# Fitting an antibody to the helical face of a DUF2949 protein

How does a binder cover exposed hydrophobic side chains without stranding the polar groups between them? This site on a DUF2949 domain-containing protein from Cyanophyceae mixes methionine and aromatic rings with amides and carboxylates. Burying the first kind is generally favorable, whereas burying the second costs energy unless the binder replaces their hydrogen bonds to water.

The target sequence is: MTSPLLSRLVSFVQTEFGVSNEEVATAFHHHDSATQLPMILWQYGFITTPQLDALFAWLERARFRSVEG

The starting antibody Fv is: VH: QVQLVQSGAEVKKPGASVKVSCKAFGYTFTGYFIHWVRQAPGQGLEWVGWIFIGLDFTNYAQKFQGRVTMTRDTSISTAYMELSRLRSDDTAVYYCARHEPGKFYEDIWGQGTMVTVSS VL: DIQMTQSPSSVSASVGDRVTIACRASESVSNFLNWYQQRPGKAPQLLIYAASTLQSGVPSRFSGSGSGTDFTLTINSLQPEDFATYYCQQIVRHPPTFGGGTKLEIK

Folding the sequences together gives this model.
């Protein structure tokens, strides 16, 4: 996951799902957080499965927007 | 027809590894999660983990962390689950199951792969 | 983990009977509760999702109800093909968990 996309992902989960700064910080302490952040947020219980599914739908759209230029 | 077809039964010794395949047909493989669920003989269903195929995100149940790896090869629409350091209580039927993002269920299941671990 | 408790663990019934199976979650799962049917020697098959919505191709004799922590699966007018094991499942939180199953046997 690219750094700009990772930043947008963090913004999305905080804005849309109410994930706190503390929860994001906790998830980032996990050693593979840069590559697995959605699953880590879910594993720690900071987002639900419906929110995780919405996040993956968002990621599909965000990936295509980045490619289209 | 939408279906998942799994590799054949495996017999392994304790300490070995097994890699089970799950080939997808009839849908856009990269748009879905694949769950792996196992069932020991005469027992219930146990979630092992899942992978989001398109972005290669994985997560595993805590008891399997460090022993299981879920991968995929999108060129042949196939998901894999590899379980290492096998022991007798890993004897089970292993299922793969499809999960569409935005839907909160596994709608299509593979036929299952029996893995027998015997000393 | 959210624990899913099914009752009864088994039930004997005759063709034509009405059977109700219960599933209780240790925490609220809202309506994100699924029911699967597993015939002997076969993979599980989705019957009901979102507590009460029948999957395509599932006969109308199956119905689901409940929300939060308490859910039921009802099978009206049992048919020979309905003798199977039934599992509830939550997928709302990590890890997805299944109930212990309810085995429906012919009387």
């Amino acid at each position: 996951m690219t750094s700009p996309l990772l930043s947008r992902l963090v913004s999305f989960v905080q804005t849309e799902f109410g994930v706190s700064n503390e929860e994001v910080a906790t998830a980032f302490h996990h050693h593979d957080s840069a590559t697995q952040l959605p699953m880590i947020l879910w594993q720690y219980g900071f987002i639900t499965t419906p929110q995780l599914d919405a996040l993956f739908a968002w990621l599909e759209r965000a990936r295509f927007r980045s490619v289209e230029g | 027809q939408v279906q998942l077809v799994q590799s054949g039964a495996e017999v392994k010794k304790p300490g070995a590894s097994v890699k089970v395949s799950c080939k997808a047909f009839g849908y856009t493989f990269t748009g879905y999660f694949i769950h792996w669920v196992r069932q020991a003989p005469g027992q219930g269903l146990e979630w092992v983990g899942w992978i989001f195929i398109g972005l290669d995100f994985t997560n595993y149940a805590q008891k399997f962390q460090g022993r299981v790896t879920m991968t995929r090869d999108t060129s042949i629409s196939t998901a894999y689950m590899e379980l290492s350091r096998l022991r007798s209580d890993d004897t089970a039927v292993y299922y793969c199951a499809r999960h569409e993002p935005g839907k909160f269920y596994e709608d299509i299941w593979g036929q299952g792969t029996m893995v027998t671990v015997s000393s | 983990d959210i624990q899913m408790t099914q009752s009864p663990s088994s039930v004997s019934a005759s063709v034509g009977d009405r059977v109700t199976i219960a599933c209780r979650a240790s925490e609220s799962v809202s309506n994100f509760l699924n029911w699967y049917q597993q015939r002997p020697g076969k993979a599980p098959q989705l019957l009901i999702y979102a507590a009460s919505t029948l999957q395509s191709g599932v006969p109308s004799r199956f119905s689901g109800s409940g929300s939060g922590t308490d859910f039921t699966l009802t099978i009206n007018s049992l048919q020979p093909e309905d003798f199977a094991t039934y599992y509830c499942q939550q997928i709302v939180r990590h890890p997805p968990t299944f109930g212990g199953g309810t085995k429906l046997e012919i009387k």

All structures and binding outcomes here are computed rather than measured. Residues are numbered sequentially along each chain, and binder positions are labelled heavy or light.

Initially, heavy CDR2 covers target Met39, Phe56 and Leu59, heavy CDR3 meets target Asp53, and light CDR3 runs from target Trp42 to Pro50. Each variant is built on and compared with the incumbent, the best design so far.

## Light CDR3 and heavy CDR2

Relative to the starting design, light Val92Leu is predicted to weaken the association. The valine rests against target Pro50 while its backbone hydrogen-bonds to target Thr49. Leucine is longer and branches farther from the backbone, but the variant cannot be placed reliably on the target, so the cause is unclear.

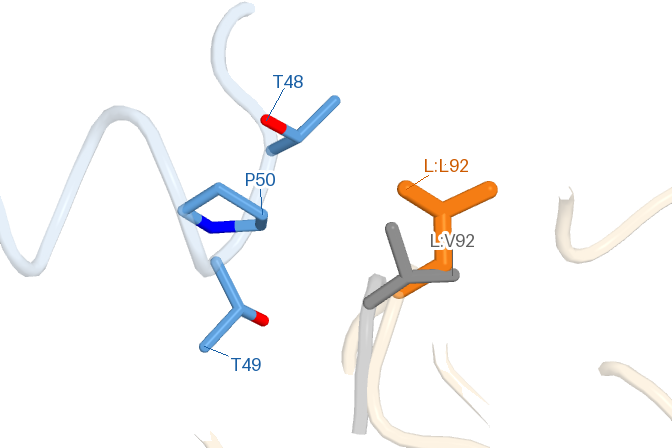
Light Val92Leu overlaid on the earlier pose near target Thr48, Thr49 and Pro50, with the old side chain gray, the new one orange and target residues blue. Only one of the repeated predictions is pictured each time, with dashes for its possible hydrogen bonds; some don't hold up in repeat predictions, and the text doesn't count them.

The variant with heavy Phe57Val and heavy Asn59Ile should bind less tightly than the incumbent, according to the prediction. Heavy Phe57 spans target Met1, Pro38, Met39, Phe56 and Leu59, while heavy Asn59 touches target Met39 and Trp42 and hydrogen-bonds to Gln43. The new geometry is uncertain. Valine offers less surface and isoleucine has no hydrogen-bonding side chain, so either could be responsible.

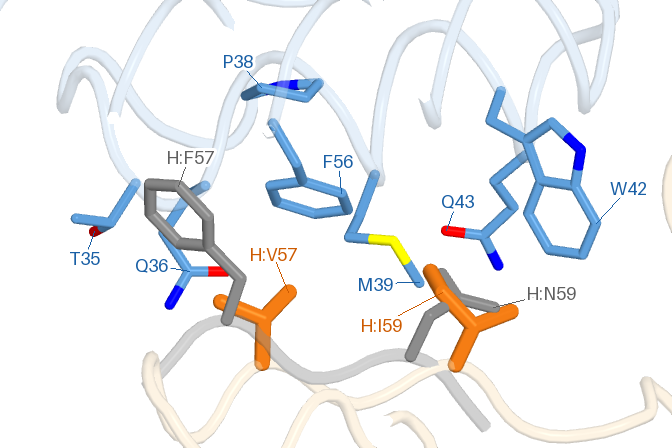
Heavy Phe57Val and Asn59Ile among target Pro38, Met39, Trp42, Gln43 and Phe56.

If heavy Phe52Tyr and light His94Asn are made together, the antibody is expected to bind worse. Heavy Phe52 lies against target Phe56 and Glu60, and light His94 against target Trp42 and Gln43. One substitution adds a hydroxyl and the other trades a ring for a smaller amide. No dependable complex emerges, and this comparison alone cannot separate their effects.

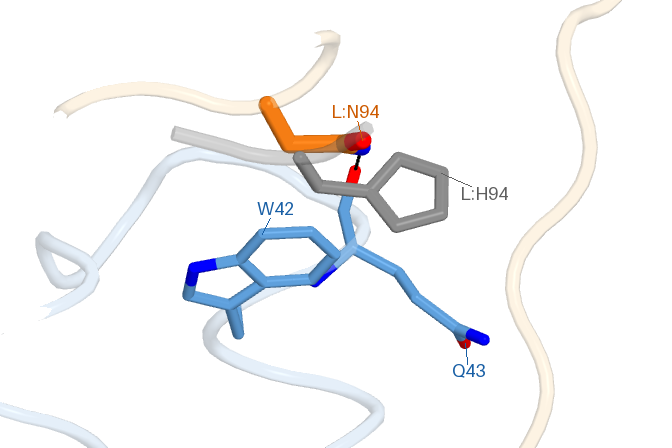
Light His94Asn beside target Trp42 and Gln43.

Compared with the incumbent, heavy Leu55Ile weakens the modelled association. Leucine contacts target Phe56, Leu59 and Arg63, whereas isoleucine's placement is unresolved. Since the two are isomers of similar hydrophobicity, shape is the likely issue: a branch next to the backbone may suit this loop less well.

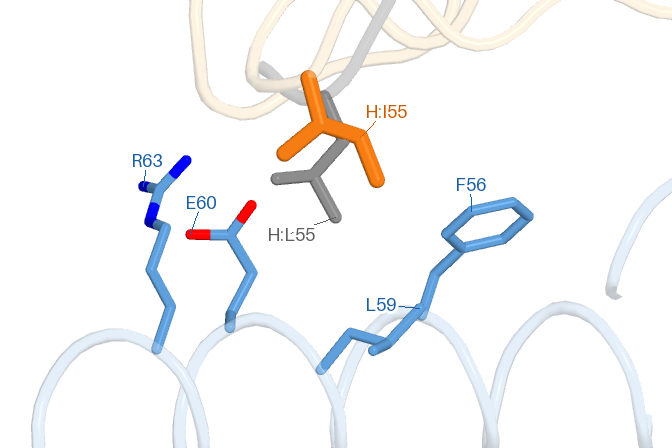
Heavy Leu55Ile overlaid on the earlier pose, with target Phe56, Leu59, Glu60 and Arg63.

The heavy Phe52Leu variant is predicted to bind less tightly than the incumbent, which is still the starting design. It removes the ring that meets target Phe56 and Glu60. Without a trustworthy structure, we can only infer that a flat aromatic face fits there better than a branched aliphatic group.

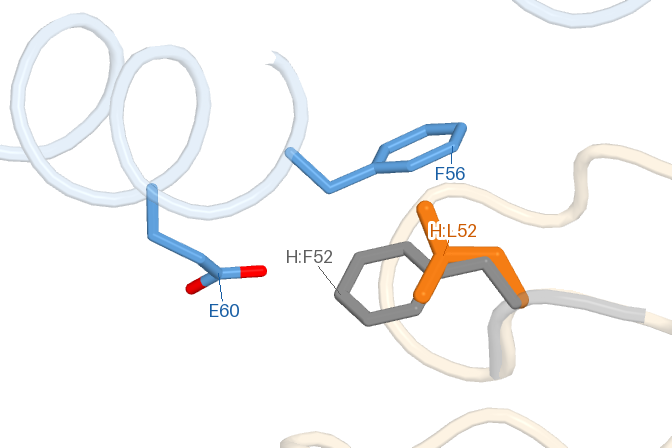
Heavy Phe52Leu overlaid on the earlier pose, with target Phe56 and Glu60.

If heavy Phe52Tyr is made alone, predicted binding improves, and this variant becomes the incumbent. The ring keeps its contact with target Phe56, and the tyrosine now hydrogen-bonds to target Glu60. One side chain thus appears to serve both a hydrophobic neighbor and a charged one. The earlier pairing differs from this variant only by light His94Asn, which identifies that substitution as the liability there.

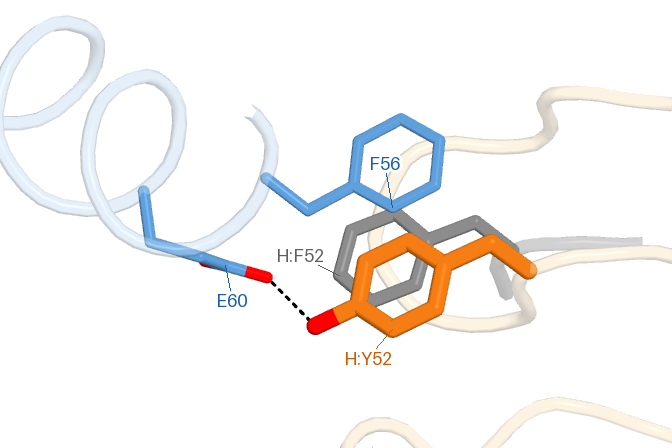
Heavy Phe52Tyr beside target Phe56 and Glu60.

## Heavy CDR3 and the surface around target Asp53

Relative to the new incumbent, heavy Pro101Phe greatly weakens the computed association. Proline only grazes target Asp53, and the phenylalanine variant has no well-defined binding arrangement. Lost contact hardly explains so large an effect. Proline also restricts the backbone, so a change in loop shape is possible.

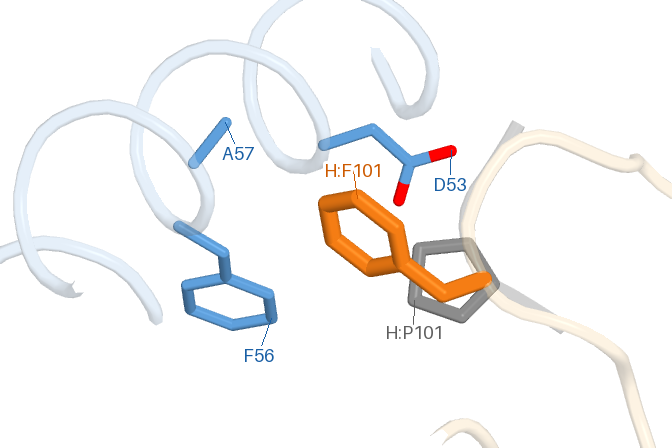
Heavy Pro101Phe near target Asp53, Phe56 and Ala57.

The variant combining heavy Phe57Thr and heavy Pro101Ala is expected to bind far less tightly than the incumbent. Small, polar threonine replaces the ring that covers the patch around target Met39, while alanine replaces a proline with little target contact. The resulting contacts cannot be assigned. Both variants lacking heavy Phe57 fare poorly, which suggests that the ring matters, although neither isolates it.

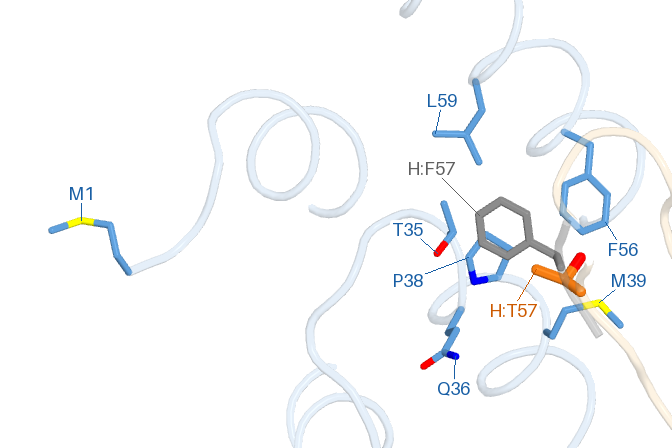
Heavy Phe57Thr among target Met1, Pro38, Met39, Phe56 and Leu59.

If heavy Pro101Phe and light Val92Leu are made together, the antibody is predicted to bind better, and both are carried forward. Heavy Phe101 lies across target Asp53, Phe56 and Ala57, well beyond the proline's reach. Light Leu92 keeps the backbone hydrogen bonds to target Thr49 and adds packing against Thr48 and Pro50. Heavy Leu55 also gains contact with target Phe56 relative to the preceding incumbent.

Each substitution was unfavorable alone, although light Val92Leu was assessed before heavy Tyr52 was present. Perhaps the two larger side chains together support a seating that neither supports separately. The contacts do not establish why, and the credit belongs to the pair.

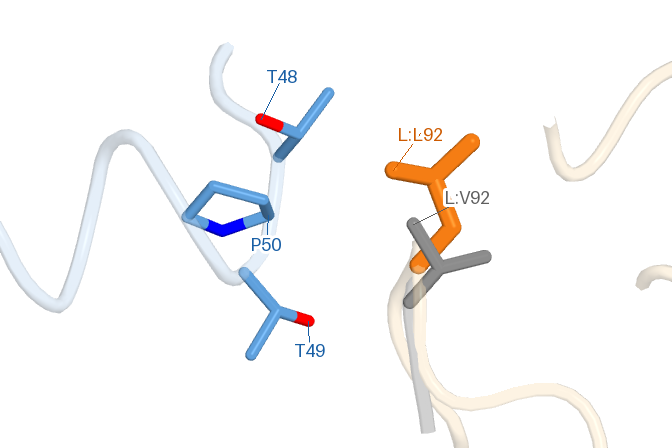
Light Val92Leu beside target Thr48, Thr49 and Pro50.

Against this incumbent, heavy Gly102His strengthens the predicted association and is retained. Glycine can hydrogen-bond to target Asp53 only through its backbone. Histidine preserves that bond and adds one from its side chain, plausibly compensating the carboxylate more fully for the water it loses on binding.

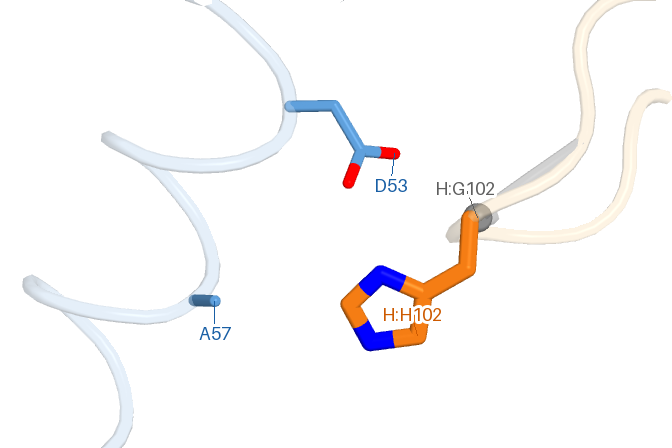
Heavy Gly102His near target Asp53 and Ala57.

The variant with heavy Tyr52Asn and heavy Phe104Leu should, by prediction, bind far less tightly. Heavy Asn52 scarcely reaches target Phe56 and lacks the hydrogen bond to Glu60. Where heavy Phe104 covers target Thr49, Pro50 and Asp53, leucine keeps only Pro50. Unchanged residues suffer too: heavy His102 loses its bonds to target Asp53, and heavy Phe101 leaves target Ala57. Removing these rings may disturb the seating of heavy CDR3, though their shares cannot be separated.

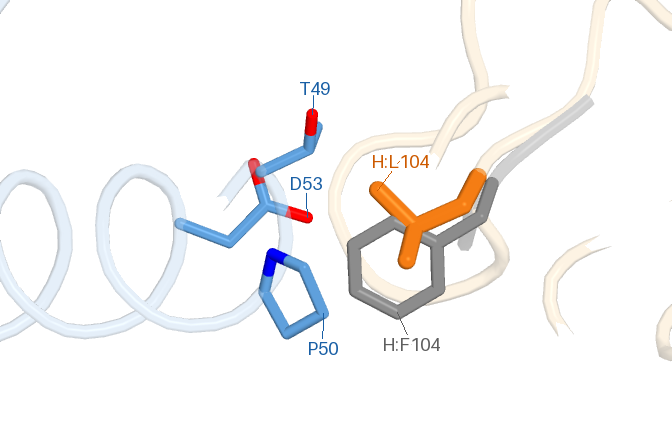
Heavy Phe104Leu beside target Thr49, Pro50 and Asp53.

## Both chains around target Pro50

If light Phe32Lys is made, the antibody is expected to bind much worse. The phenylalanine, in light CDR1, sits against target Pro50, and aromatic faces commonly pair well with proline rings. The lysine variant's position is uncertain, but a flexible, charged chain is probably a poor substitute for that face.

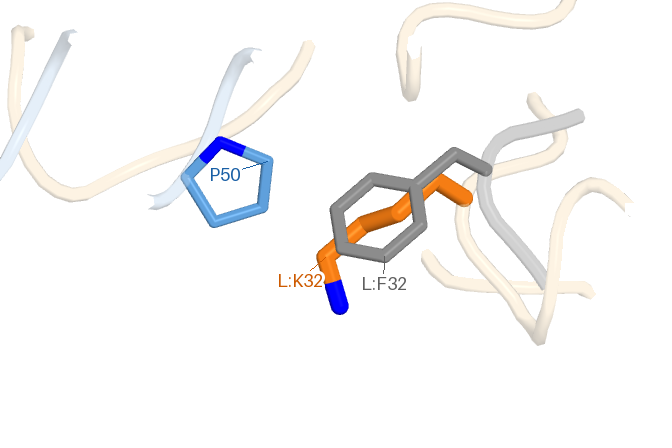
Light Phe32Lys beside target Pro50.

Relative to the incumbent, heavy Phe101Met with heavy Phe104Asp sharply weakens the modelled association. Methionine retains contact with target Asp53 and Ala57 but misses Phe56. Aspartate gives up the packing of heavy Phe104 and brings a negative charge close to target Asp53, whose bonds to heavy His102 disappear. Charge repulsion and reduced packing could both contribute.

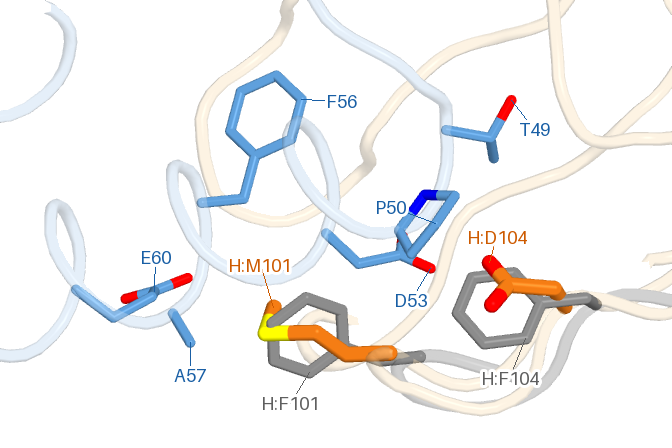
Heavy Phe101Met and Phe104Asp with target Thr49, Pro50, Asp53, Phe56 and Ala57.

The variant carrying light Phe32Leu and light Leu92Trp is predicted to bind less tightly than the incumbent. Light Leu32 still touches target Pro50, and light Trp92 preserves both the packing against target Thr48 and Pro50 and the backbone bonds to Thr49. The partners are unchanged, so the contacts do not explain the decline.

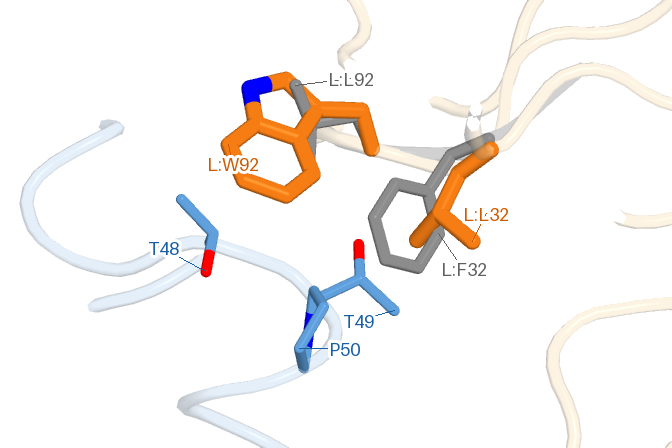
Light Leu92Trp and Phe32Leu around target Thr48, Thr49 and Pro50.

## Light CDR3 at target Trp42 and Gln43

If heavy Glu106Phe and light His94Gly are made, computed binding is far worse. Neither residue at heavy 106 has a persistent target contact, while glycine nearly abandons the histidine's packing against target Trp42 and Gln43. Elsewhere, heavy Trp50 gains contact with target Phe56, and the heavy Tyr60 backbone bonds to target Gln43. However, heavy Tyr52 loses its bond to target Glu60, heavy Leu55 leaves target Leu59, and heavy Phe57 leaves target Gln36. This suggests a broad shift, to which either substitution could contribute.

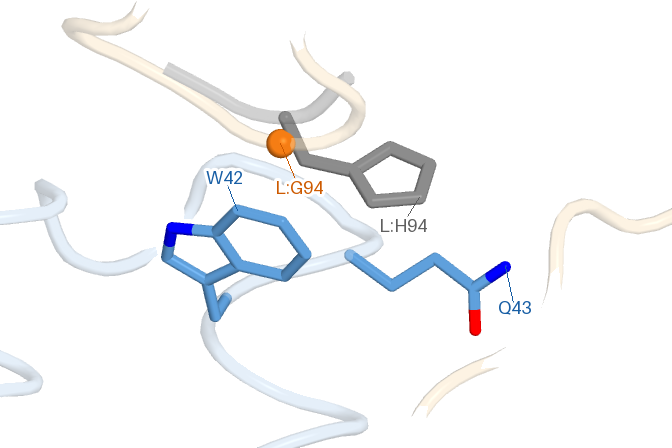
Light His94Gly beside target Trp42 and Gln43.

Compared with the incumbent, light His94Leu greatly weakens the predicted association. Histidine presents a flat, polar ring to target Trp42 and Gln43, and no reliable arrangement is found with leucine. Hydrophobicity alone seems insufficient here, even next to a tryptophan.

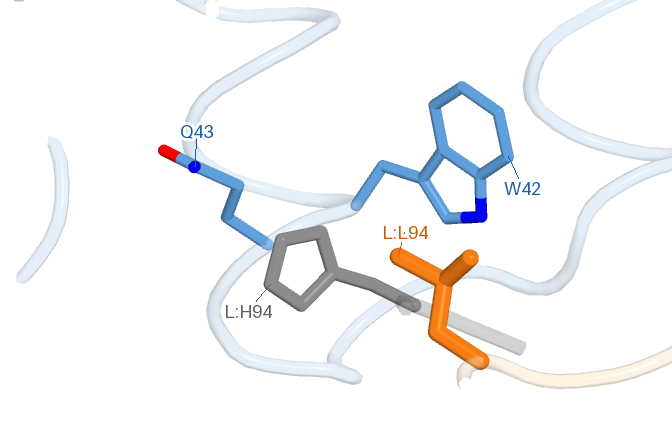
Light His94Leu beside target Trp42 and Gln43.

The light His94Arg variant is expected to bind far less tightly than the incumbent. Arginine still contacts target Trp42 and Gln43, yet the backbone hydrogen bond from heavy Thr58 to target Gln36 is lost. Accommodating the longer, charged side chain may displace another part of the interface, though this accounts only partly for so large a drop.

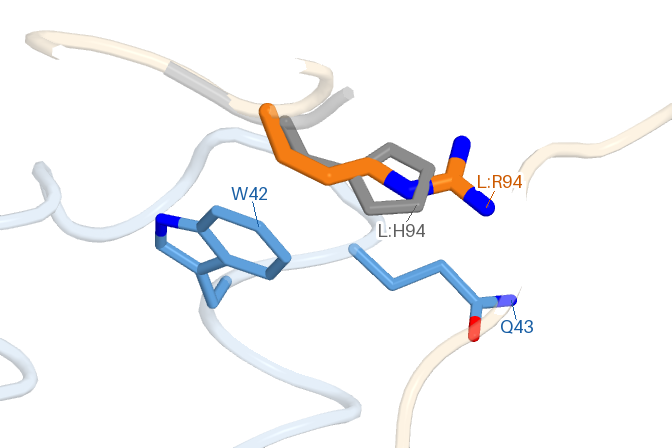
Light His94Arg beside target Trp42 and Gln43.

## The interface as a whole

The best design carries heavy Phe52Tyr, Pro101Phe and Gly102His together with light Val92Leu. Its predicted binding is far better than that of the starting design, and its interface is modelled with confidence.

Its sequence is: VH: QVQLVQSGAEVKKPGASVKVSCKAFGYTFTGYFIHWVRQAPGQGLEWVGWIYIGLDFTNYAQKFQGRVTMTRDTSISTAYMELSRLRSDDTAVYYCARHEFHKFYEDIWGQGTMVTVSS VL: DIQMTQSPSSVSASVGDRVTIACRASESVSNFLNWYQQRPGKAPQLLIYAASTLQSGVPSRFSGSGSGTDFTLTINSLQPEDFATYYCQQILRHPPTFGGGTKLEIK

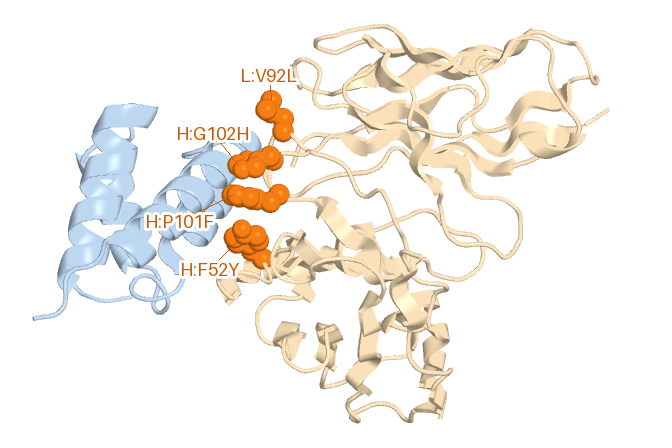
The final complex, with the target pale blue, the binder pale orange and the side chains that differ from the start as orange spheres.

The predictions favor broad hydrophobic cover over target Met39, Phe56 and Leu59, supplied by heavy Phe57, Leu55 and Phe101. The last of these is favored in combination with light Leu92, which packs beside target Pro50 while its backbone bonds to Thr49. Aromatic rings at light 32 and heavy 104 also appear to suit target Pro50. Heavy Trp47 and Trp50 contact target Trp42, although no variant tests them.

At the target's carboxylates, the predictions favor rings that can donate hydrogen bonds: heavy Tyr52 for target Glu60 and heavy His102 for target Asp53. Beside target Trp42 and Gln43, they favor the compact, polar ring of light His94, with heavy Asn59 providing a hydrogen bond nearby.

They disfavor asparagine, leucine or arginine at light 94, lysine at light 32, leucine at heavy 52 and isoleucine at heavy 55. On the less direct evidence of paired substitutions, they also argue against shrinking the interface rings or placing a negative charge beside target Asp53.